# Side-chain substitutions in a minibinder against a DUF7716 protein

A phenylalanine next to the C terminus marks the binding site on the target, a DUF7716 domain-containing protein from Pseudomonas xanthosomatis. Its aromatic ring offers a nonpolar surface in a site otherwise rich in aspartate and glutamate. The binder is an 86-residue minibinder. Every structure and effect described here is a computational prediction, with nothing measured in the laboratory.

Target sequence: MPEFTRISLREALTNVETLDGDHSLYLPQNIALWTAHCLAIVEDPDAFEDYDAWDNPCEMAAIGYRYVLQCDDLISISEHLRETHPAPTYEQLFEAFIFYFENDAFI

Starting binder sequence: NVKFTLNVVQLKDDGGLFTFTAELEVDPEKNSKEEIIQQILEFKDKAIKEVEKQLKDDPKTFRKVKRKIDKQTVNMKLFVHRYFLQ

A model of the two together, with the target as the first chain:
Amino acid sequence: MPEFTRISLREALTNVETLDGDHSLYLPQNIALWTAHCLAIVEDPDAFEDYDAWDNPCEMAAIGYRYVLQCDDLISISEHLRETHPAPTYEQLFEAFIFYFENDAFI
Amino acid sequence: NVKFTLNVVQLKDDGGLFTFTAELEVDPEKNSKEEIIQQILEFKDKAIKEVEKQLKDDPKTFRKVKRKIDKQTVNMKLFVHRYFLQ
């Protein structure tokens, strides 16, 4: 029976170095819910057997979550932002995260 | 000119190997950062579509290969941003 690692979105974005880069980030399907205290799920995508037509694990879709990005993407987003902002705030990290999610490119 | 290479090797559940290679060459002396990022995104999309075609009967392997393509193209985007910071 799968147990999902849950962390706040703030924790995920501010402590990317603690994440396994080969794991994926899952968040509620409604982006309006992506607040700092929103619980993200971090899990090995290969632990899921069934996927839906939107490339979400069926187990995530069943609880109203969706695939967002790989954790390696989060690490890279932080790395890129830190080249111009060595001590970024959560708000700066969140803006960079959203930009990357929406554009498949760094801010 | 800068040359980027996708090199994917993925073990399948049946024990076989799937391999995929592709190259992208860009000219940062003739193109803006934004234009080169767009070339990388188009290159990624084209690669994913070709792999999807080759792996149409193996969605599990396709998902693993797609993640590897994503990871390798992230490194390309990072390289380009760093190039233009100099």

In the starting model, the binder's second helix supplies most of the interface. Its Lys77, Leu78 and His81 gather around that phenylalanine, target Phe106, while its Arg63, Lys66, Arg67, Lys71 and Arg82 meet acidic residues along the site. From the first helix, binder Leu41 and Lys44 reach target Asp104. Each mutant is made from, and compared with, the best design so far, called the parent.

## L41F

In the L41F mutant, the binder's predicted hold on the target is far weaker. Leu41, in the binder's first helix, rests against the target's loop residue Asp104 in the parent. With phenylalanine there, the binder cannot be placed reliably on the target, so no new contacts can be described. The larger, rigid ring may fit this edge of the interface poorly. Leucine is retained.

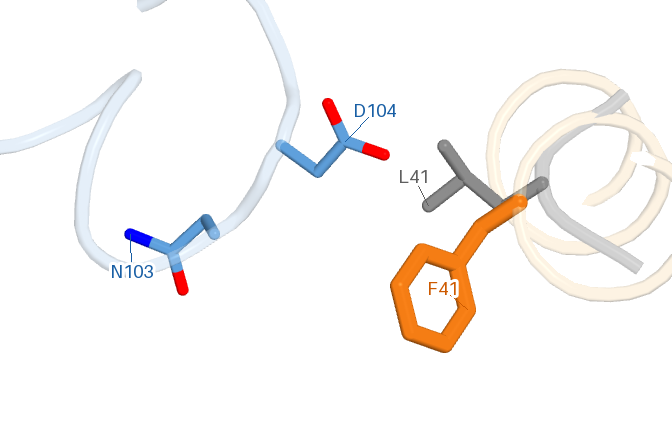
Binder substitution L41F beside target Asn103 and Asp104, with the old side chain in gray, the new one in orange and target residues in blue. Only one of the repeated predictions is pictured each time, with dashes for its possible hydrogen bonds; a bond that most other predictions lack is treated as absent in the text.

## H81S

With H81S, the binder likely ranks above the parent. Binder His81, in the second helix, forms a hydrogen bond with target His80 and lies against both His80 and Phe106, whereas serine only grazes them. Farther along the helix, binder Lys71 moves its packing from target Asp72 to Gln70.

The gain comes despite a loss of contact. One inference is that histidine crowds the target's rings and that a small side chain lets the helix settle more comfortably. The H81S mutant becomes the parent.

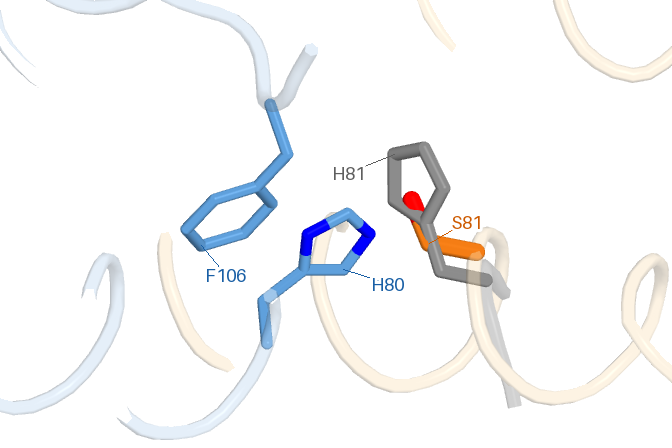
Binder substitution H81S beside target His80 and Phe106.

## L41K and K64N

The L41K/K64N mutant is likely to bind the target less avidly than the parent. Binder Lys41 lies against target Asp104 as leucine does, but forms no salt bridge despite its complementary charge. In the second helix, binder Lys64 rests on target Asp46, which the shorter, neutral asparagine hardly reaches. Losing either the branched leucine or a positive charge near Asp46 could be responsible, and the pair does not separate these possibilities. Neither substitution is kept.

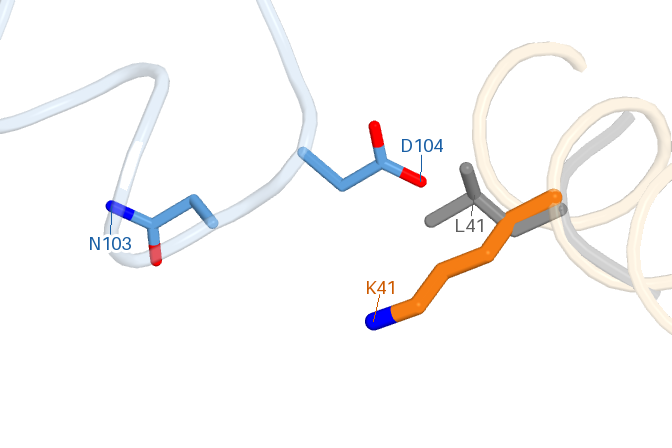
Binder substitution L41K near target Asn103 and Asp104.

## K44R and K77I

For binding to the target, K44R with K77I is predicted to be strongly detrimental. In the parent, binder Lys44 and Lys77 converge from different helices to form salt bridges with target Asp104. Lys77 also hydrogen-bonds to target Tyr100 and the Asp104 backbone, and lies along Phe106.

The mutant adopts a different pose, with both new side chains against target Trp54 and Arg44 bonded to the backbone of target Ala53. Isoleucine cannot reproduce the polar interactions of lysine, which makes K77I a plausible cause, although it is not tested alone. The parent keeps both lysines.

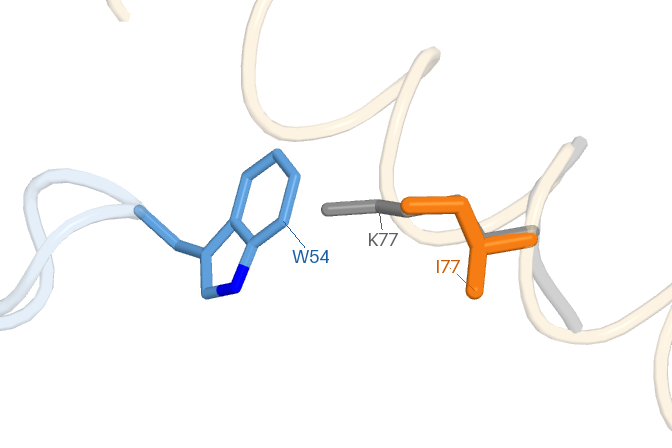
Binder substitution K77I near target Trp54, with the old binder superimposed on the new pose.

## L41F in the H81S background

When L41F is made in the Ser81 parent, the binder's modelled hold on the target is weaker. This time a pose is available, and binder Phe41 only brushes target Asp104, against which leucine sits closely. Binder Lys71 regains its packing against target Asp72. The penalty is smaller than in the starting design, but its direction is the same, suggesting that leucine's shape suits this position better than an aromatic ring. Leu41 stays.

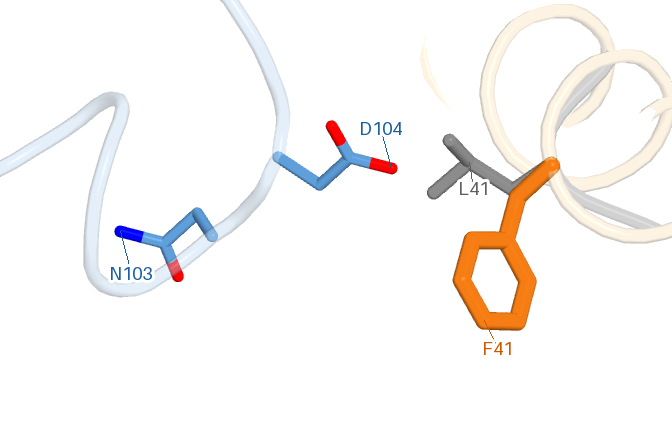
Binder substitution L41F next to target Asn103 and Asp104.

## L78F

With L78F, the binder likely ranks alongside the parent. Binder Leu78, in the second helix, contacts target His80 and Phe106, and phenylalanine extends that footprint to Ser76 and Glu79. Binder Val74 also closes on target Phe106, and binder Lys71 shifts from target Gln70 to Asp72. However, binder Arg82 loses its salt bridge to Glu79. The added packing and the lost charge pair may roughly cancel. The substitution is not carried forward.

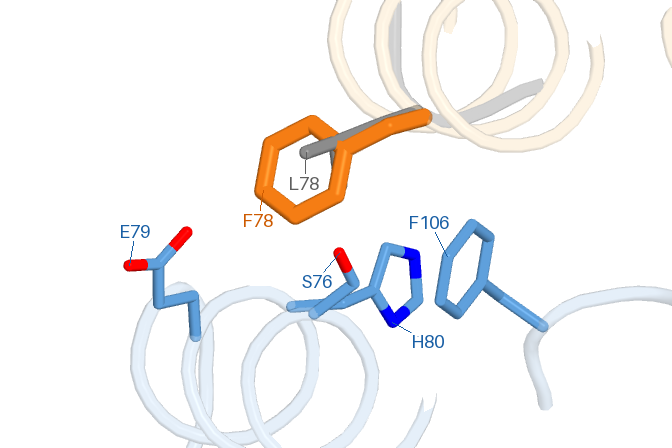
Binder substitution L78F among target Ser76, Glu79, His80 and Phe106.

## R67S

The R67S mutant is likely to bind the target far less avidly than the parent. Binder Arg67, in the second helix, forms a salt bridge with target Asp46, lies against Pro45 and Gln70, and makes a backbone hydrogen bond to Gln70. The serine mutant yields no dependable arrangement of the complex. Serine has neither the charge to pair with Asp46 nor the length to span these residues, so the result suggests that arginine anchors this part of the helix. Arg67 is retained.

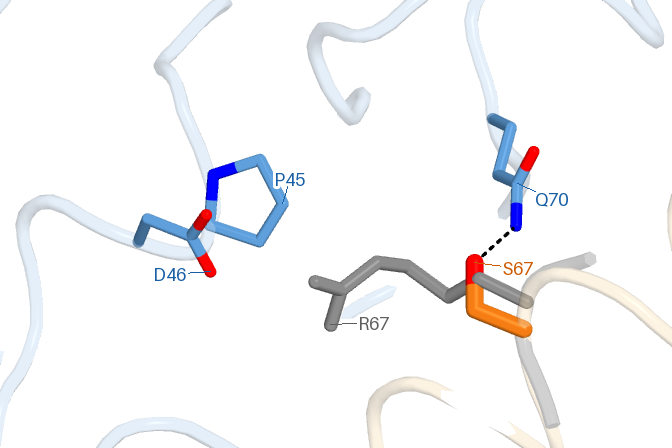
Binder substitution R67S with target Pro45, Asp46 and Gln70.

## S81L

For binding to the target, S81L is predicted to be detrimental. Leucine at binder position 81 restores close contact with target His80 and Phe106, which serine only skims. Binder Val74 gains contact with Phe106, but the salt bridge from binder Arg82 to target Glu79 disappears.

Histidine and leucine differ chemically, yet both touch the target more than serine does and both fare worse. Bulk at this position therefore appears to be a liability. Ser81 stays.

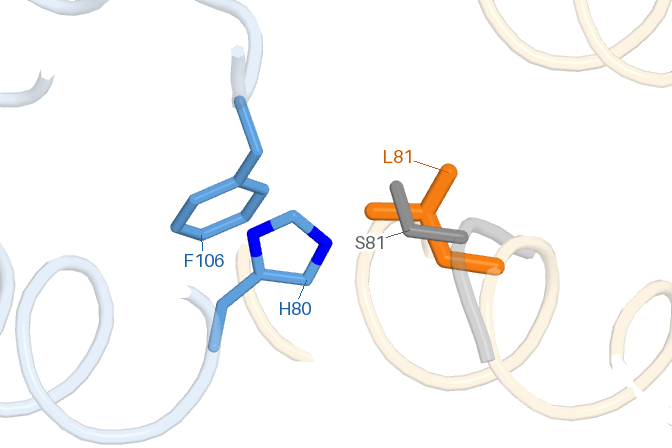
Binder substitution S81L beside target His80 and Phe106.

## D70K and L85R

In the D70K/L85R mutant, the binder's predicted hold on the target is essentially unchanged. Both positions lie in the second helix. Binder Leu85 sits at the fringe of target Glu83 and Thr84 in the parent, and arginine reaches Glu83 to pack against it and form a salt bridge. Binder Asp70 grazes target Gln70, while lysine finds no lasting partner.

Elsewhere, binder Ser81 gains a hydrogen bond to target His80, but target Gln70 loses its hydrogen bond with binder Arg67 and its packing with binder Lys71. Gains at one end of the helix may offset losses at the other. The parent is unchanged.

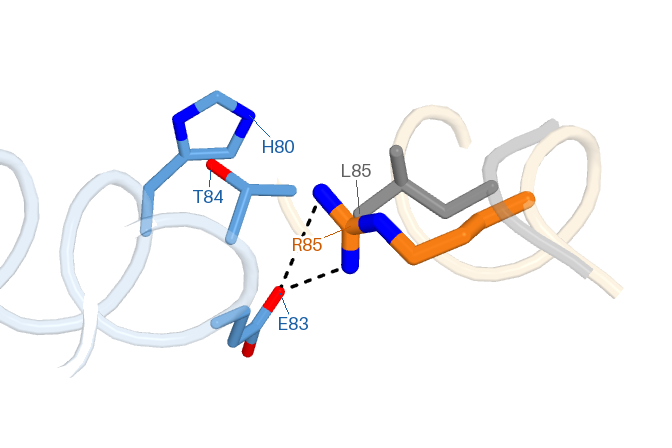
Binder substitution L85R near target His80, Glu83 and Thr84.

## R63V

With R63V, the binder likely ranks far below the parent. Binder Arg63, early in the second helix, lies against the target's loop residues Tyr51 and Asp55. Valine keeps the contact with Tyr51 but does not reach Asp55. The penalty is large for so modest a change in contacts. It may reflect the removal of positive charge beside an acidic loop, together with the low helix propensity of a β-branched residue. Arg63 is retained.

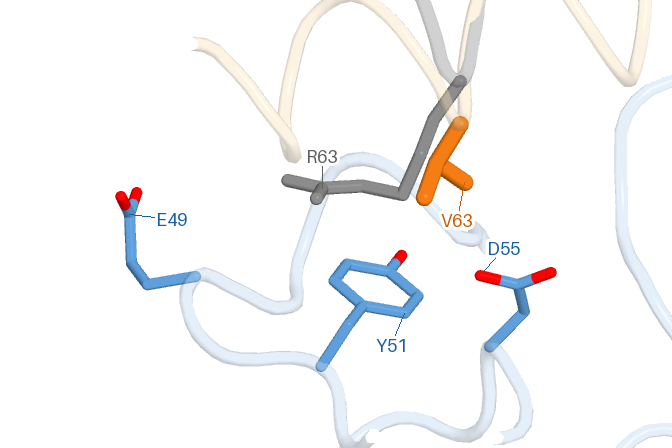
Binder substitution R63V with target Glu49, Tyr51 and Asp55.

## K71E

The K71E mutant is likely to bind the target about as well as the parent. Binder Lys71, in the second helix, forms a salt bridge with target Asp22 and rests against Gln70. Glutamate gives up these interactions and places a negative charge near target Asp72. Such a reversal would ordinarily be unfavorable, and the contacts do not explain why it is tolerated. The parent keeps Lys71.

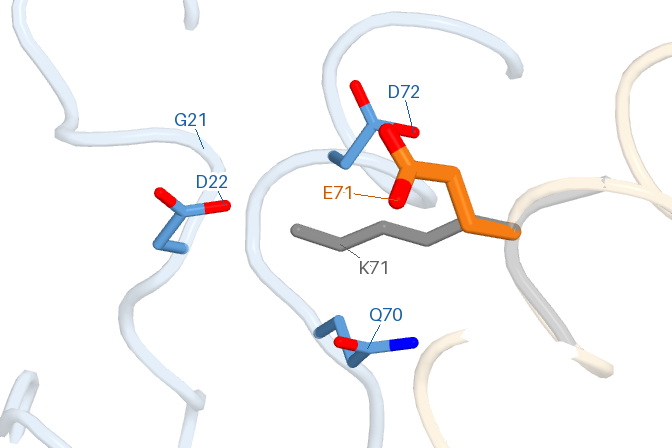
Binder substitution K71E among target Gly21, Asp22, Gln70 and Asp72.

## E52K and D70K

For binding to the target, E52K with D70K is computed to be detrimental. Binder position 52, in the first helix, has no persistent target contact as glutamate or lysine, and position 70 only brushes target Gln70 in either form. Gln70 again loses its hydrogen bond with binder Arg67 and its packing with binder Lys71.

Both mutants containing D70K show these losses, hinting that it disturbs its neighbors, although an indirect effect of E52K cannot be excluded. Extra positive charge alone appears insufficient against this acidic target. Neither substitution is kept.

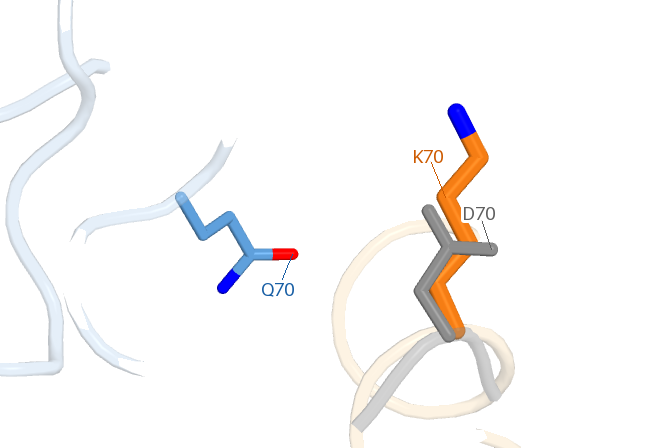
Binder substitution D70K beside target Gln70.

## V74L and R82G

In the V74L/R82G mutant, the binder's predicted hold on the target is far weaker. In the parent's second helix, Val74 lightly touches target Asp73, Ser76, Tyr100 and Phe106, while Arg82 forms salt bridges with target Glu79 and Glu83. In the mutant, Gly82 makes no stable contact, the pose shifts, and Leu74 meets target Trp54 instead. Binder Lys66 loses its salt bridge to target Asp55, and the Arg67 hydrogen bond and Lys71 packing with target Gln70 also go.

Glycine removes a charged side chain and tends to destabilize helices, which could explain the shift, but this mutant does not isolate it. The pair is discarded.

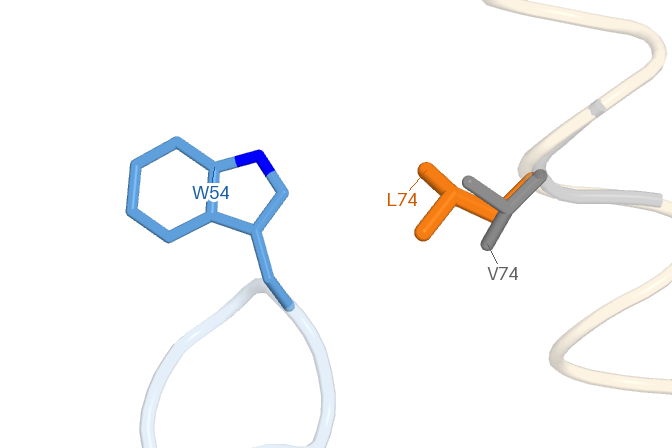
Binder substitution V74L near target Trp54, with the old binder overlaid on the new pose.

## L78N

With L78N, the binder likely ranks far below the parent. Binder Leu78 covers target His80 and Phe106, whereas asparagine maintains no contact and the binder takes up a different pose. Asparagine is close to leucine in size, but its amide is costly to bury without hydrogen-bonding partners. Since phenylalanine is tolerated here, the position seems to need hydrophobic character more than an exact shape. Leu78 stays.

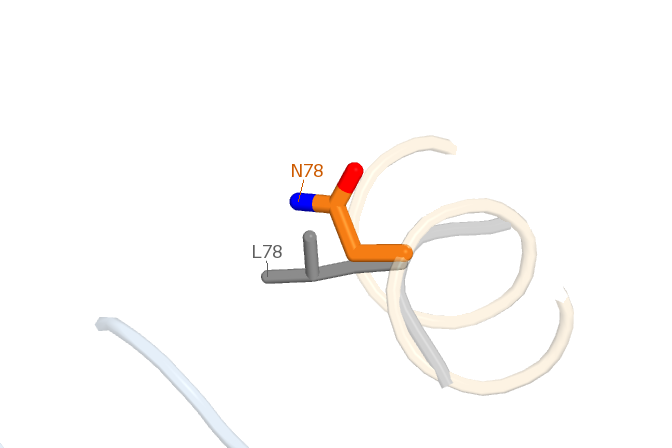
Binder substitution L78N, with the old binder superimposed on the new pose and no target residue near enough to be drawn.

## L11P

The L11P mutant is likely to bind the target about as well as the parent. Position 11 lies in the binder's first strand, and neither residue engages the target consistently. The only contact gained is between binder Lys71 and target Asp72. Proline removes a backbone hydrogen-bond donor and often disrupts strands, so a neutral prediction for binding does not establish that the fold is equally stable. Leu11 is retained.

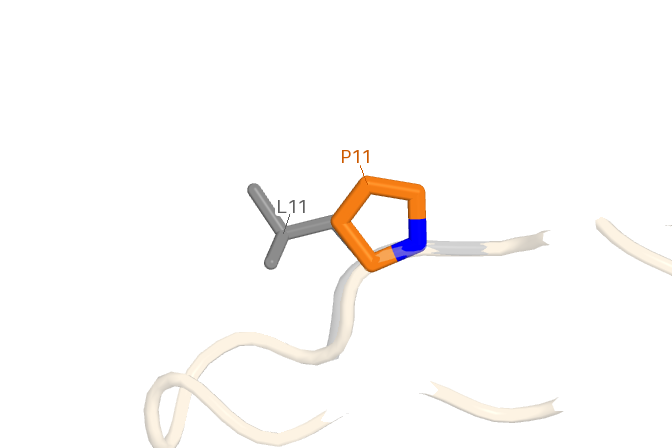
Binder substitution L11P, with no target residue close enough to be shown.

## K33R and V74L

For binding to the target, K33R with V74L is predicted to be beneficial. Binder Lys33, in the first helix, has no lasting target contact, whereas arginine hydrogen-bonds to the backbone of target Phe106. At binder position 74, leucine turns valine's glancing contacts with target Asp73, Ser76, Tyr100 and Phe106 into close packing and also reaches Asp72. Binder Lys71 gains a salt bridge to Asp72, while binder Lys66 loses its bridge to target Asp55.

Leucine plausibly fills space that valine leaves open, and arginine may secure the target's C-terminal loop, but their contributions cannot be separated. The result also suggests that the earlier V74L/R82G penalty depends on the glycine. Both K33R and V74L are carried forward.

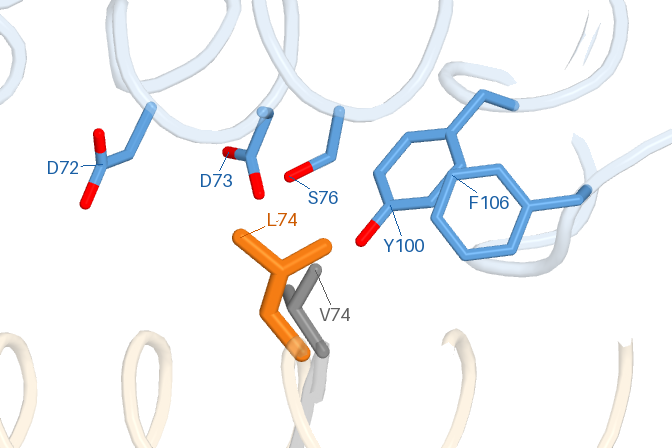
Binder substitution V74L among target Asp72, Asp73, Ser76, Tyr100 and Phe106.

## The K33R, V74L and H81S design

The best design overall combines K33R, V74L and H81S. It is predicted to bind better than the starting design, and its interface is modelled with confidence.

Final binder sequence: NVKFTLNVVQLKDDGGLFTFTAELEVDPEKNSREEIIQQILEFKDKAIKEVEKQLKDDPKTFRKVKRKIDKQTLNMKLFVSRYFLQ

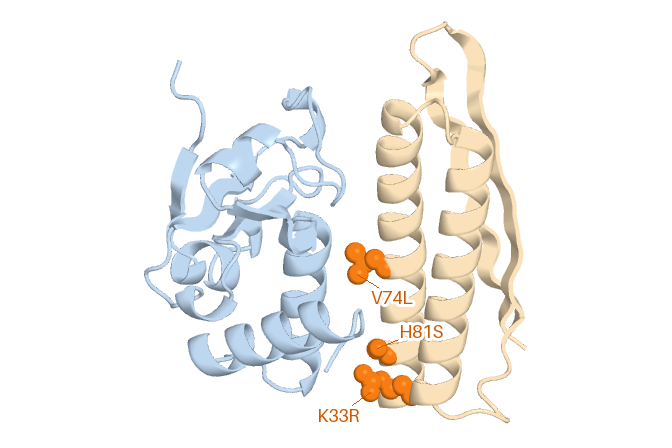
The whole final complex, with the target in pale blue, the binder in pale orange and the side chains that differ from the start as orange spheres.

## What the target wants from a binder

The predictions favor a helix with a hydrophobic center against target Phe106 and long basic side chains on either side. At the center, binder position 78 takes leucine or phenylalanine, and position 81 does best with a small serine. Leu74 is favored in combination with Arg33, which reaches the Phe106 backbone. Beside target Asp104, the preferred arrangement retains binder Leu41, Lys44 and Lys77, though the lysines are tested only together.

Along the flanks, binder Arg63 near target Tyr51 and Asp55, and binder Arg67 at target Asp46, have the clearest individual support. Binder Arg82 at target Glu79 and Glu83 also appears important, on the evidence of a double mutant. The salt bridges of binder Lys66 and Lys71 seem more dispensable.

The predictions disfavor shortening the anchoring arginines, placing a polar amide at position 78, adding bulk at 81 or introducing phenylalanine at 41. Additional contacts and positive charge do not by themselves improve predicted binding, which appears to depend on each side chain matching the space and chemistry directly opposite it.